Side-chain swaps in a nanobody against an N-acetyltransferase

The target is [ribosomal protein bS18]-alanine N-acetyltransferase from the Terrabacteria group.

Target sequence: MSDDVKVVKVEDVRDFNEIMEIEEKAFAYPYPIDLFIFDFEHHPYSEYYKLMLDDQIIGYCGLWIIFEDVQITTIAVHPDYQGKGYGDKMMEFIINYVKELGCRNITLEVRVSNNKAINFYKKHQFEIVGLRKQYYENGEDAYLMKRDL

Starting nanobody, numbered sequentially along the chain: QVQLVESGGSLVQPGGSLRLSCAASGRTLYLYNIGWFRQAPGKEREFVAAIGWALGGRNYADSAKGRFTLSRDNTKNTVYLQMNSLKPDDTAVYYCAAEHLPYLTEDEEDYEYWGQGTQVTVSS

This is the structural model for those sequences.
């Protein structure tokens, strides 16, 4: 099962149609497709990657790679494929890729209520290093988490 | 380079509302978060709130929490600070400023570009 997956860079904005199906299933407060497309087309340091099982997108991530600093803007695995190590494969890809680029650290924001995601990031050696008050649209705070490379 | 122009400062009654705008431009604009600071007469400049573009989130000072709301229009490169339930203590010159990603920092020393400021006066 895991041997059939590949991480592929998103080059075509049409991939976001399939990505949005995952986003809407994976998050209680999904980003609208227009924000993904805006970030993909206009943010000069954004990169997106899709996790492919055969011809199906089963996961994705978004990165801002700004010189030596990296932020994970989003990361998700399709709910039907969770609990099978695919999230770990995506995170391992990100870590190895940005190490090859010479980056110093990876940061992300996560809802303070999202214990599952927080534990997943801690498993990958991220630590909570800050708090962003009312970070999200609904007013929820975010933890800032960081991993040194 | 980033250029920032604030507008919308005015005289308002206590309990009133006001919306400030920060129009931003520049070749590297999306490398920066936008923050709001304010300086009352005789006081040091203090952090109010910060917001990122596109997928970026927000950060609010305790004094702004629950009363002030940041929003943005990515197509106009403009950030808005909606200020509700205004108090005389909110009287200040309000500045927008730009700082490098990825942090929504409260430290004014991290902000590289600054607007000229817009005056908000809440009558006692």
């Amino acid at each position: 099962m895991s041997d059939d997956v590949k991480v592929v860079k998103v080059e075509d904005v049409r991939d976001f149609n399939e990505i949005m199906e995952i986003e809407e299933k994976a998050f209680a407060y999904p980003y609208p497709i227009d924000l993904f497309i805006f970030d993909f087309e206009h943010h000069p340091y954004s990169e997106y990657y899709k996790l492919m099982l055969d011809d199906q997108i089963i996961g994705y991530c978004g990165l801002w790679i700004i010189f030596e600093d990296v932020q994970i803007t989003t990361i998700a695995v399709h709910p039907d494929y969770q609990g099978k190590g695919y999230g770990d494969k995506m995170m391992e890809f990100i870590i190895n890729y940005v190490k090859e680029l010479g980056c110093r650290n990876i940061t992300l924001e996560v809802r303070v209520s999202n214990n599952k995601a927080i534990n997943f990031y801690k498993k990958h050696q991220f630590e909570i290093v800050g708090l962003r008050k009312q970070y999200y649209e609904n007013g929820e705070d975010a933890y800032l988490m960081k991993r040194d490379l | 380079q980033v250029q920032l122009v604030e507008s919308g400062g005015s005289l308002v009654q206590p309990g009133g509302s006001l919306r400030l705008s920060c129009a931003a431009s520049g070749r590297t604009l999306y490398l920066y978060n936008i923050g709001w600071f304010r300086q009352a007469p005789g006081k040091e400049r203090e952090f109010v709130a910060a917001i990122g573009w596109a997928l970026g989130g927000r950060n609010y000072a305790d004094s702004a929490k629950g009363r002030f709301t940041l929003s943005r229009d990515n197509t106009k490169n403009t950030v808005y600070l909606q200020m509700n339930s205004l108090k005389p203590d909110d009287t200040a010159v309000y500045y927008c400023a730009a700082e490098h990603l990825p942090y929504l920092t409260e430290d004014e020393e991290d902000y590289e570009y600054w607007g000229q400021g817009t005056q908000v006066t809440v009558s006692s």

Every structure and binding outcome here is computed, not measured.

1. As a variant of the starting nanobody, the first reference, L55R/R58K is predicted to be a far weaker binder. In the reference, Leu55 lies against target Tyr31, Leu35 and Asp39, while Arg58 pairs backbones with target Tyr135 and forms a salt bridge to Glu137. The variant has no reliable placement, and neither CDR2 swap can be blamed alone.

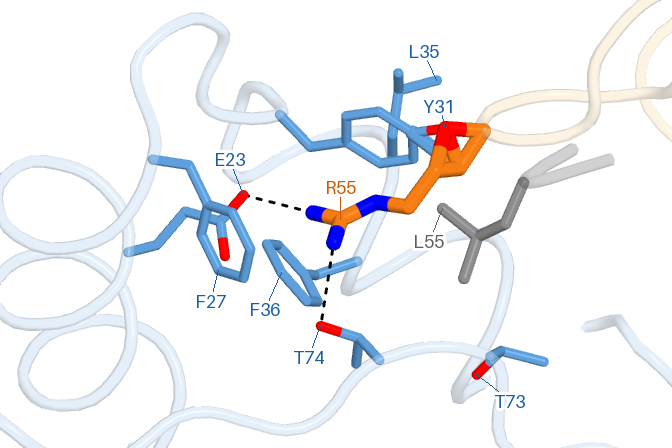
L55R near target Tyr31, Leu35 and Thr73, with the old side chain gray, the new one orange and target residues blue. Dashes in these pictures mark polar contacts in a single prediction; the text follows the consensus of the predictions, so the two can differ.

2. Y30V/L101V versus the reference: weaker in prediction. Binder Tyr30 rests on target Phe38, whereas valine only grazes His42, His43 and Pro44. Binder position 101 loses its faint contact with target Ile66. Both valines may be too short for their sites.

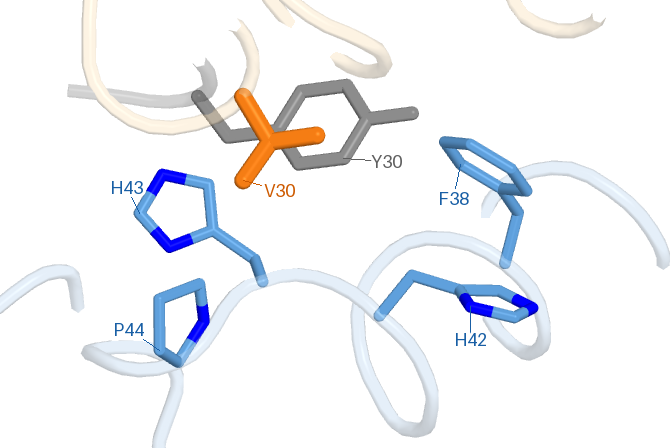
Y30V beside target Phe38, His42, His43 and Pro44.

3. The affinity of N59Q/P102S is estimated to be far lower than that of the reference. Binder Asn59 ordinarily lies against target Arg132 and hydrogen-bonds to the Lys133 backbone, while Pro102 meets target Gln71. A longer amide or a looser CDR3 might disturb this fit, but the modelled complex is too uncertain to tell.

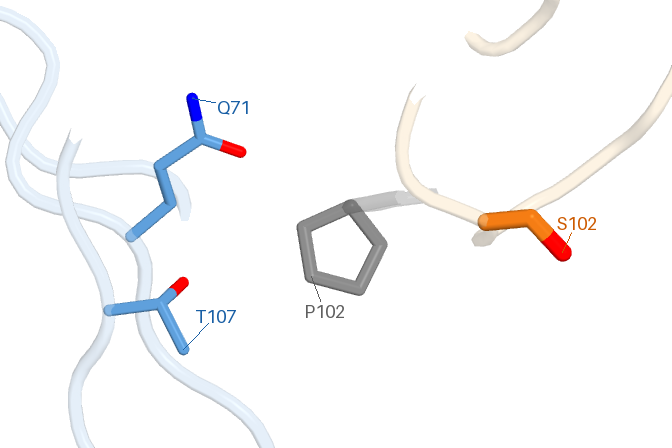
P102S beside target Gln71 and Thr107.

4. For P102A/E106D, the prediction is greatly weakened binding relative to the reference. Proline's packing on target Gln71 gives way to glancing contacts, and neighbouring binder Tyr103 leaves target Leu144. Binder residue 106 has no lasting contact in either form, which suggests, without proving, that losing the rigid ring matters more.

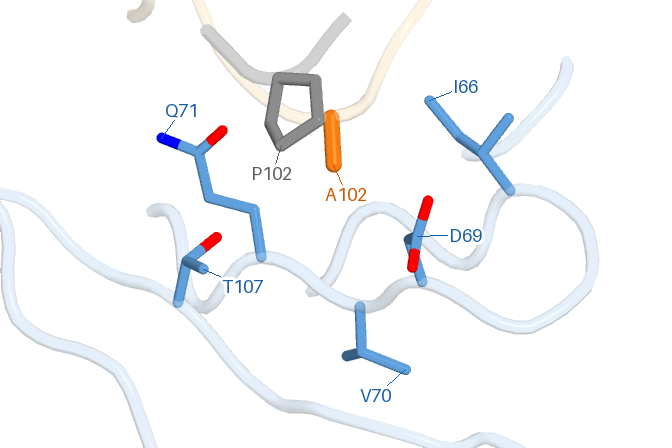
P102A near target Ile66, Gln71 and Thr107.

5. Y30F/L31D/A54S looks like an improvement in predicted binding. Binder Phe30 keeps target Phe38 and adds His42; Asp31 keeps target Tyr45 and adds Pro44. Where alanine hardly reached the target helix, Ser54 meets its Phe38 and hydrogen-bonds to its Asp39, a natural partner for a hydroxyl. Binder His100 also gains target Ile66. The swaps share the credit, and all enter the new reference.

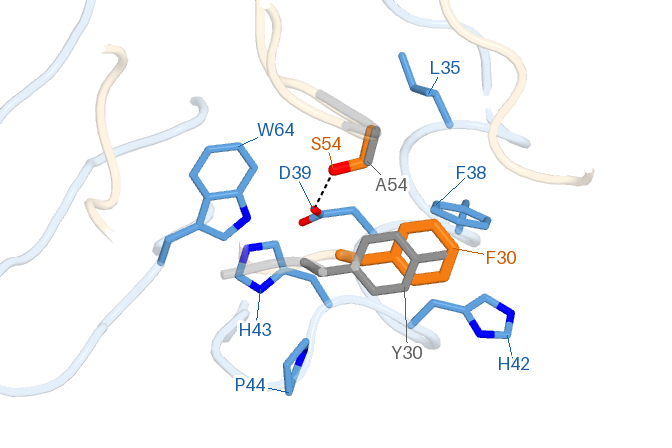
Y30F/A54S near target Phe38, Asp39 and His42.

6. As a variant of the reference, S54L/G57I/N59S is predicted to bind far more weakly. Leucine cannot replace Ser54's hydroxyl beside target Asp39, isoleucine adds bulk where the Gly57 backbone bonds to target Tyr135, and serine shortens the reach toward target Lys133. Crowding is plausible, although no dependable complex emerges.

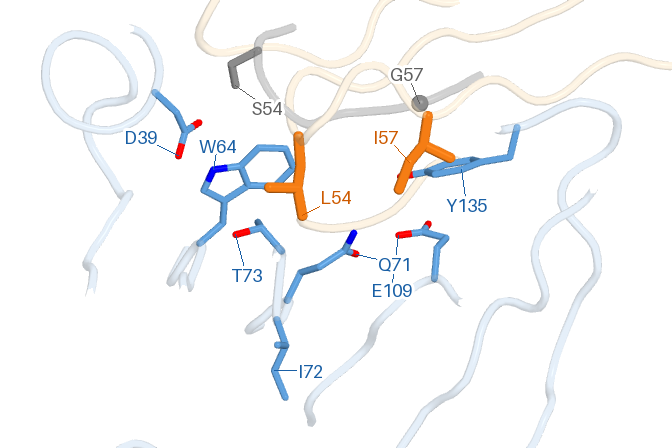
S54L/G57I laid onto the earlier design's pose, near target Asp39, Trp64 and Tyr135.

7. D31E/Y103H versus the reference: stronger in prediction. Binder Glu31, a methylene longer than aspartate, gives up target Pro44 but hydrogen-bonds to Tyr45. Binder His103 loses tyrosine's packing on target Thr107 and Leu144 and merely brushes Arg132. Elsewhere, binder Leu101 replaces His100 and Pro102 against target Ile66, and Leu104 gains target Arg132. The new bond may help offset the losses, and both swaps are carried forward.

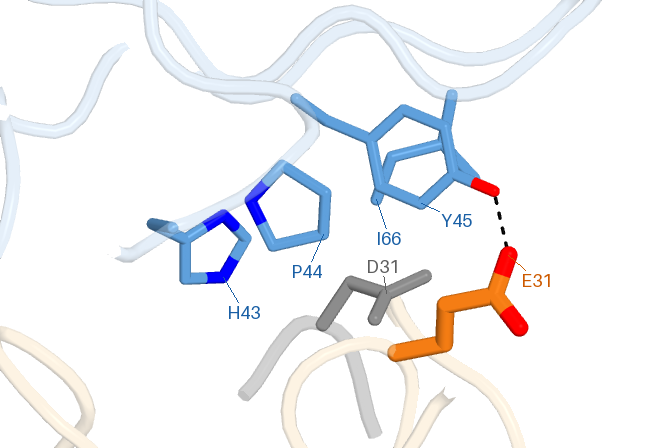
D31E near target His43, Pro44 and Tyr45.

8. The affinity of F30Y/L55R/R58I is estimated to be far below that of the reference. The swaps add a hydroxyl near target Phe38 and Pro44, put a charge in binder Leu55's partly nonpolar site, and remove the charge paired with target Glu137. With no trustworthy pose, their effects cannot be separated.

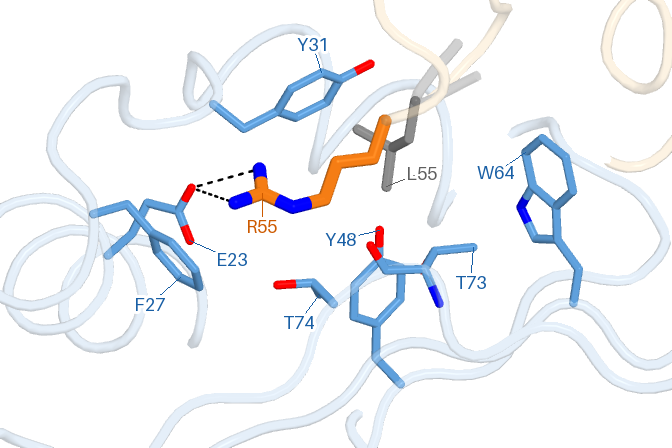
L55R near target Tyr31, Tyr48, Trp64 and Thr73.

9. For F30W/R58I, predicted binding is greatly weakened relative to the reference. Tryptophan may be too large for phenylalanine's place on target Phe38 and Pro44, and isoleucine cannot form arginine's salt bridge to target Glu137. Both readings are tentative, as the variant cannot be placed with confidence.

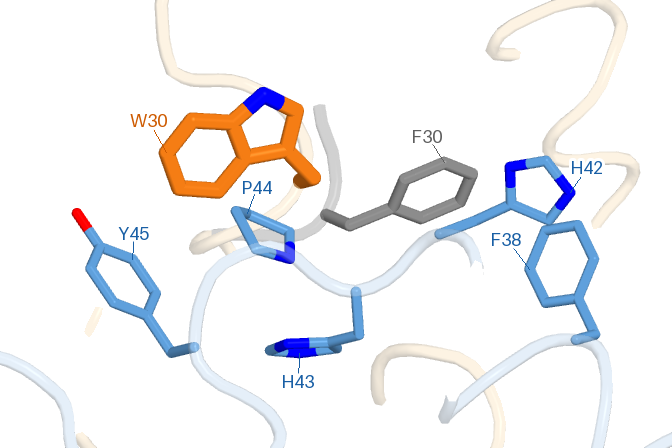
F30W near target Phe38, His42 and Pro44.

10. E31V/L55I/N59D looks like a large step backward in predicted affinity. Binder Val31 touches target His43 but loses the bond to Tyr45. Ile55 keeps leucine's partners and adds target Trp64 and Thr73, and Asp59 gains a salt bridge to target Arg132. Yet binder Tyr60 loses its backbone pairing with target Lys133, and Leu101 leaves target Ile66. The added contacts apparently do not repay those lost.

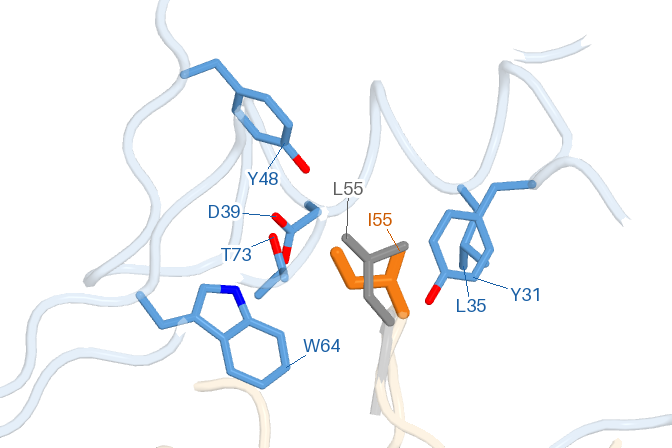
L55I among target Tyr31, Leu35, Asp39, Trp64 and Thr73.

11. As a variant of the reference, F30L/L104I is predicted to be a far weaker binder. Binder Leu30 keeps target Phe38 but not Pro44, and Ile104 loses leucine's hold on target Arg132 and Tyr135. The links from binder Glu31 to target Tyr45 and binder Arg58 to target Glu137 also vanish, suggesting a shift across the interface.

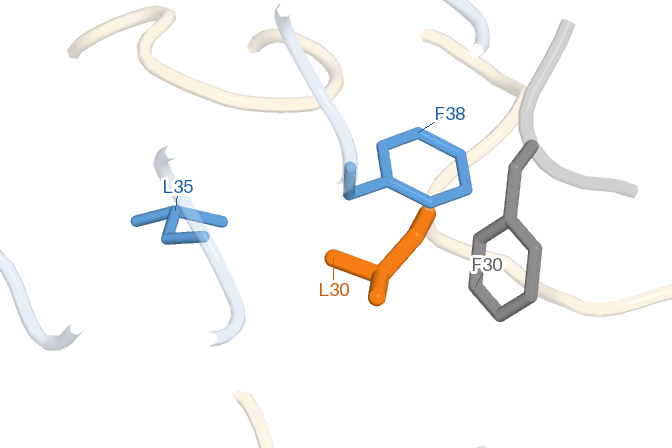
F30L near target Leu35 and Phe38, with the old binder laid onto the new pose.

12. F30L/P102K versus the reference: stronger in prediction. Binder Leu30 keeps target Phe38 and Pro44, adds His42 and His43, and bonds to His43 through its own backbone. Lys102, like the proline it replaces, makes only marginal contact. Binder His100 gains a hydrogen bond to target Tyr45, though Gly66 loses its bond to target Gln134. Since F30L also appears in design 11, its value seems to depend on the accompanying swap. Both swaps join the reference.

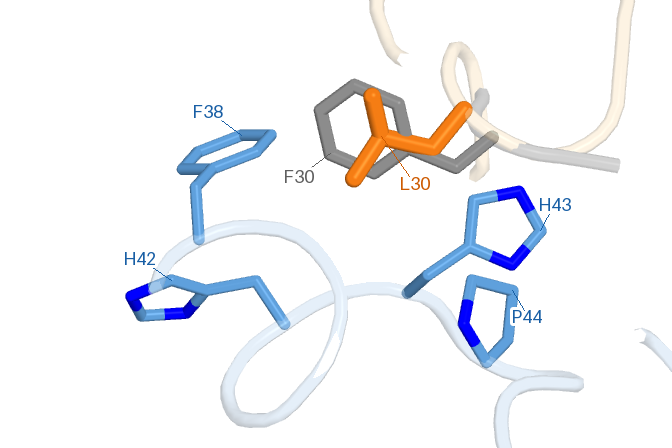
F30L beside target Phe38, His42, His43 and Pro44.

13. The affinity of E31S/H103F/T105S is estimated to be lower than that of the reference. In the current reference, His103 hydrogen-bonds to target Thr107 and Glu109; phenylalanine still packs nearby but lacks the ring nitrogens for those bonds. Binder positions 31 and 100 both lose target Tyr45, while position 105 loses only a light touch on target Arg132. The missing polar contacts are a likely cause.

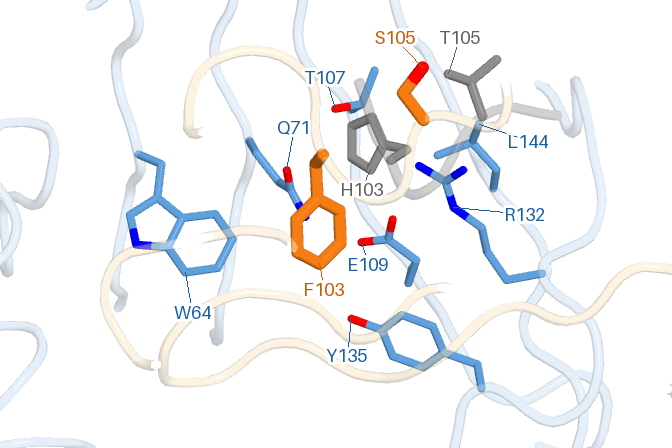
H103F/T105S near target Gln71, Thr107, Glu109 and Arg132.

14. For R58D/L104I, the prediction is greatly weakened binding relative to the reference. Aspartate would face target Glu137 with a like charge in place of arginine's salt bridge, and isoleucine reshapes the side chain resting on target Tyr135. Repulsion is only an inference, because the variant's placement is unreliable.

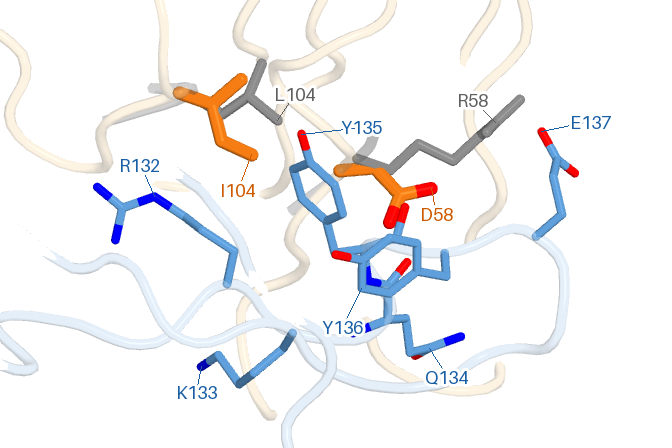
R58D/L104I laid onto the earlier design's pose, near target Arg132, Tyr135 and Glu137.

15. E31Y/N59Q looks like a large setback for predicted binding. The binder's new tyrosine retains target Pro44 but not Tyr45, and Gln59 trades the bond to the target's Lys133 backbone for one to Arg132. Binder Leu30 and His100 also lose their hydrogen bonds. The larger side chains may displace the loops.

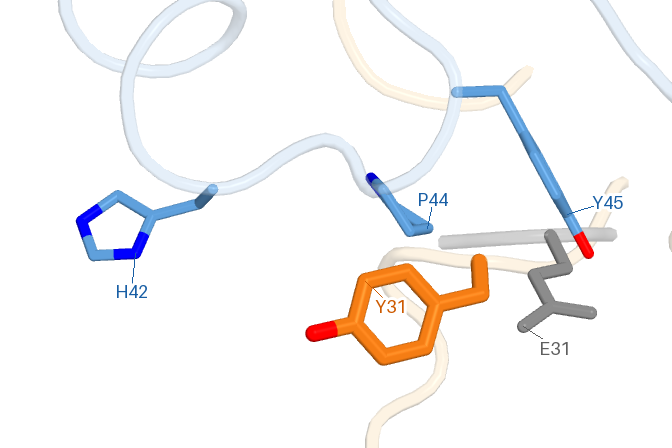
E31Y beside target His42, Pro44 and Tyr45.

16. As a variant of the reference, L30I/R58I is expected to bind far more weakly. Isoleucine branches closer to the backbone than the leucine fitted between target Phe38 and Pro44, and at binder position 58 it again removes the charge facing target Glu137. No credible pose shows which matters more.

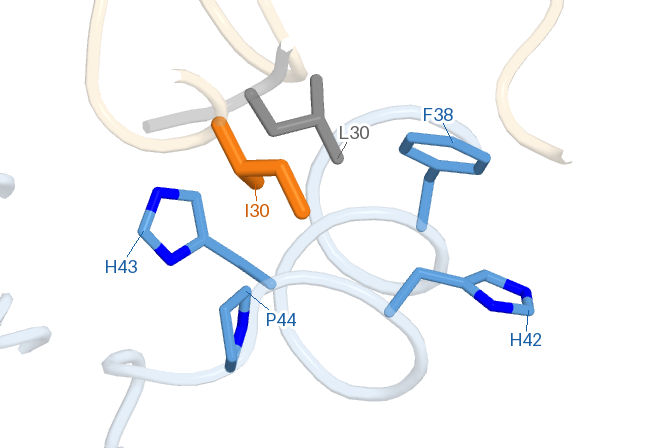
L30I beside target Phe38, His42, His43 and Pro44.

17. G56D/L104I versus the reference: far weaker in prediction. Where glycine made little contact, binder Asp56 meets target Trp64 and bonds to Tyr135, but sits near the similarly charged Glu109. Binder Ile104 keeps target Tyr135 and adds Arg132, while Leu30 and Glu31 lose their bonds to target His43 and Tyr45. Repulsion and a loosened CDR1 may outweigh the gains.

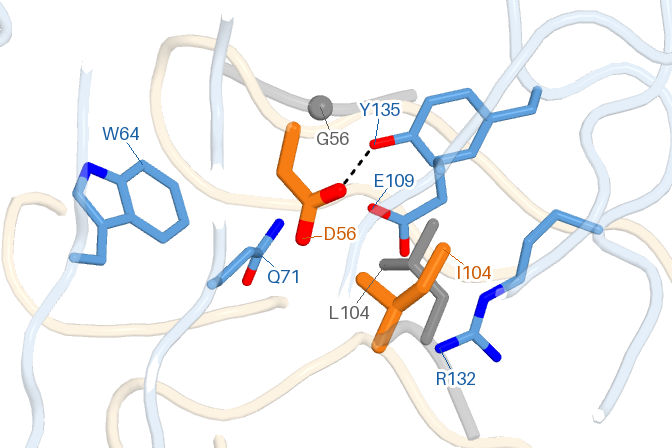
G56D/L104I near target Trp64, Glu109, Arg132 and Tyr135.

The best design overall is design 12, which carries Y30L/L31E/A54S/P102K/Y103H and is predicted to bind far better than the start.

Final sequence: QVQLVESGGSLVQPGGSLRLSCAASGRTLLEYNIGWFRQAPGKEREFVAAIGWSLGGRNYADSAKGRFTLSRDNTKNTVYLQMNSLKPDDTAVYYCAAEHLKHLTEDEEDYEYWGQGTQVTVSS

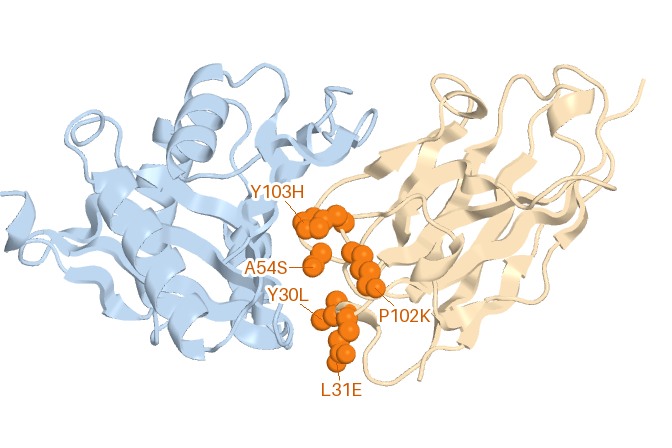
The whole final complex, with the target pale blue, the binder pale orange and side chains that differ from the start as orange spheres.

In CDR1, the predictions favor leucine at 30 against target Phe38 and His42 to Pro44, and glutamate at 31 to bond with target Tyr45. In CDR2, they favor a small serine at 54, leucine at 55 against target Tyr31 and Leu35, and glycines at 56 and 57. Binder residues 57 to 60 follow the target loop from Arg132 to Glu137 through backbone bonds and the short amide of Asn59, with Arg58 and framework Asp62 complementing target Glu137 and Lys133.

In CDR3, they favor hydrogen-bonding histidines at 100 and 103, facing target Tyr45 and the Thr107 and Glu109 pair respectively. Leucine at 101 covers target Trp64 and Ile66, and leucine at 104 rests on target Tyr135. Contacts do not explain the role of binder Lys102.

The predictions disfavor designs that replace binder Arg58 or Asn59, or that put arginine at 55, aspartate at 56 or isoleucine at 104. Each of these swaps is tested only alongside others, so the recurring patterns are firmer guides than any single design.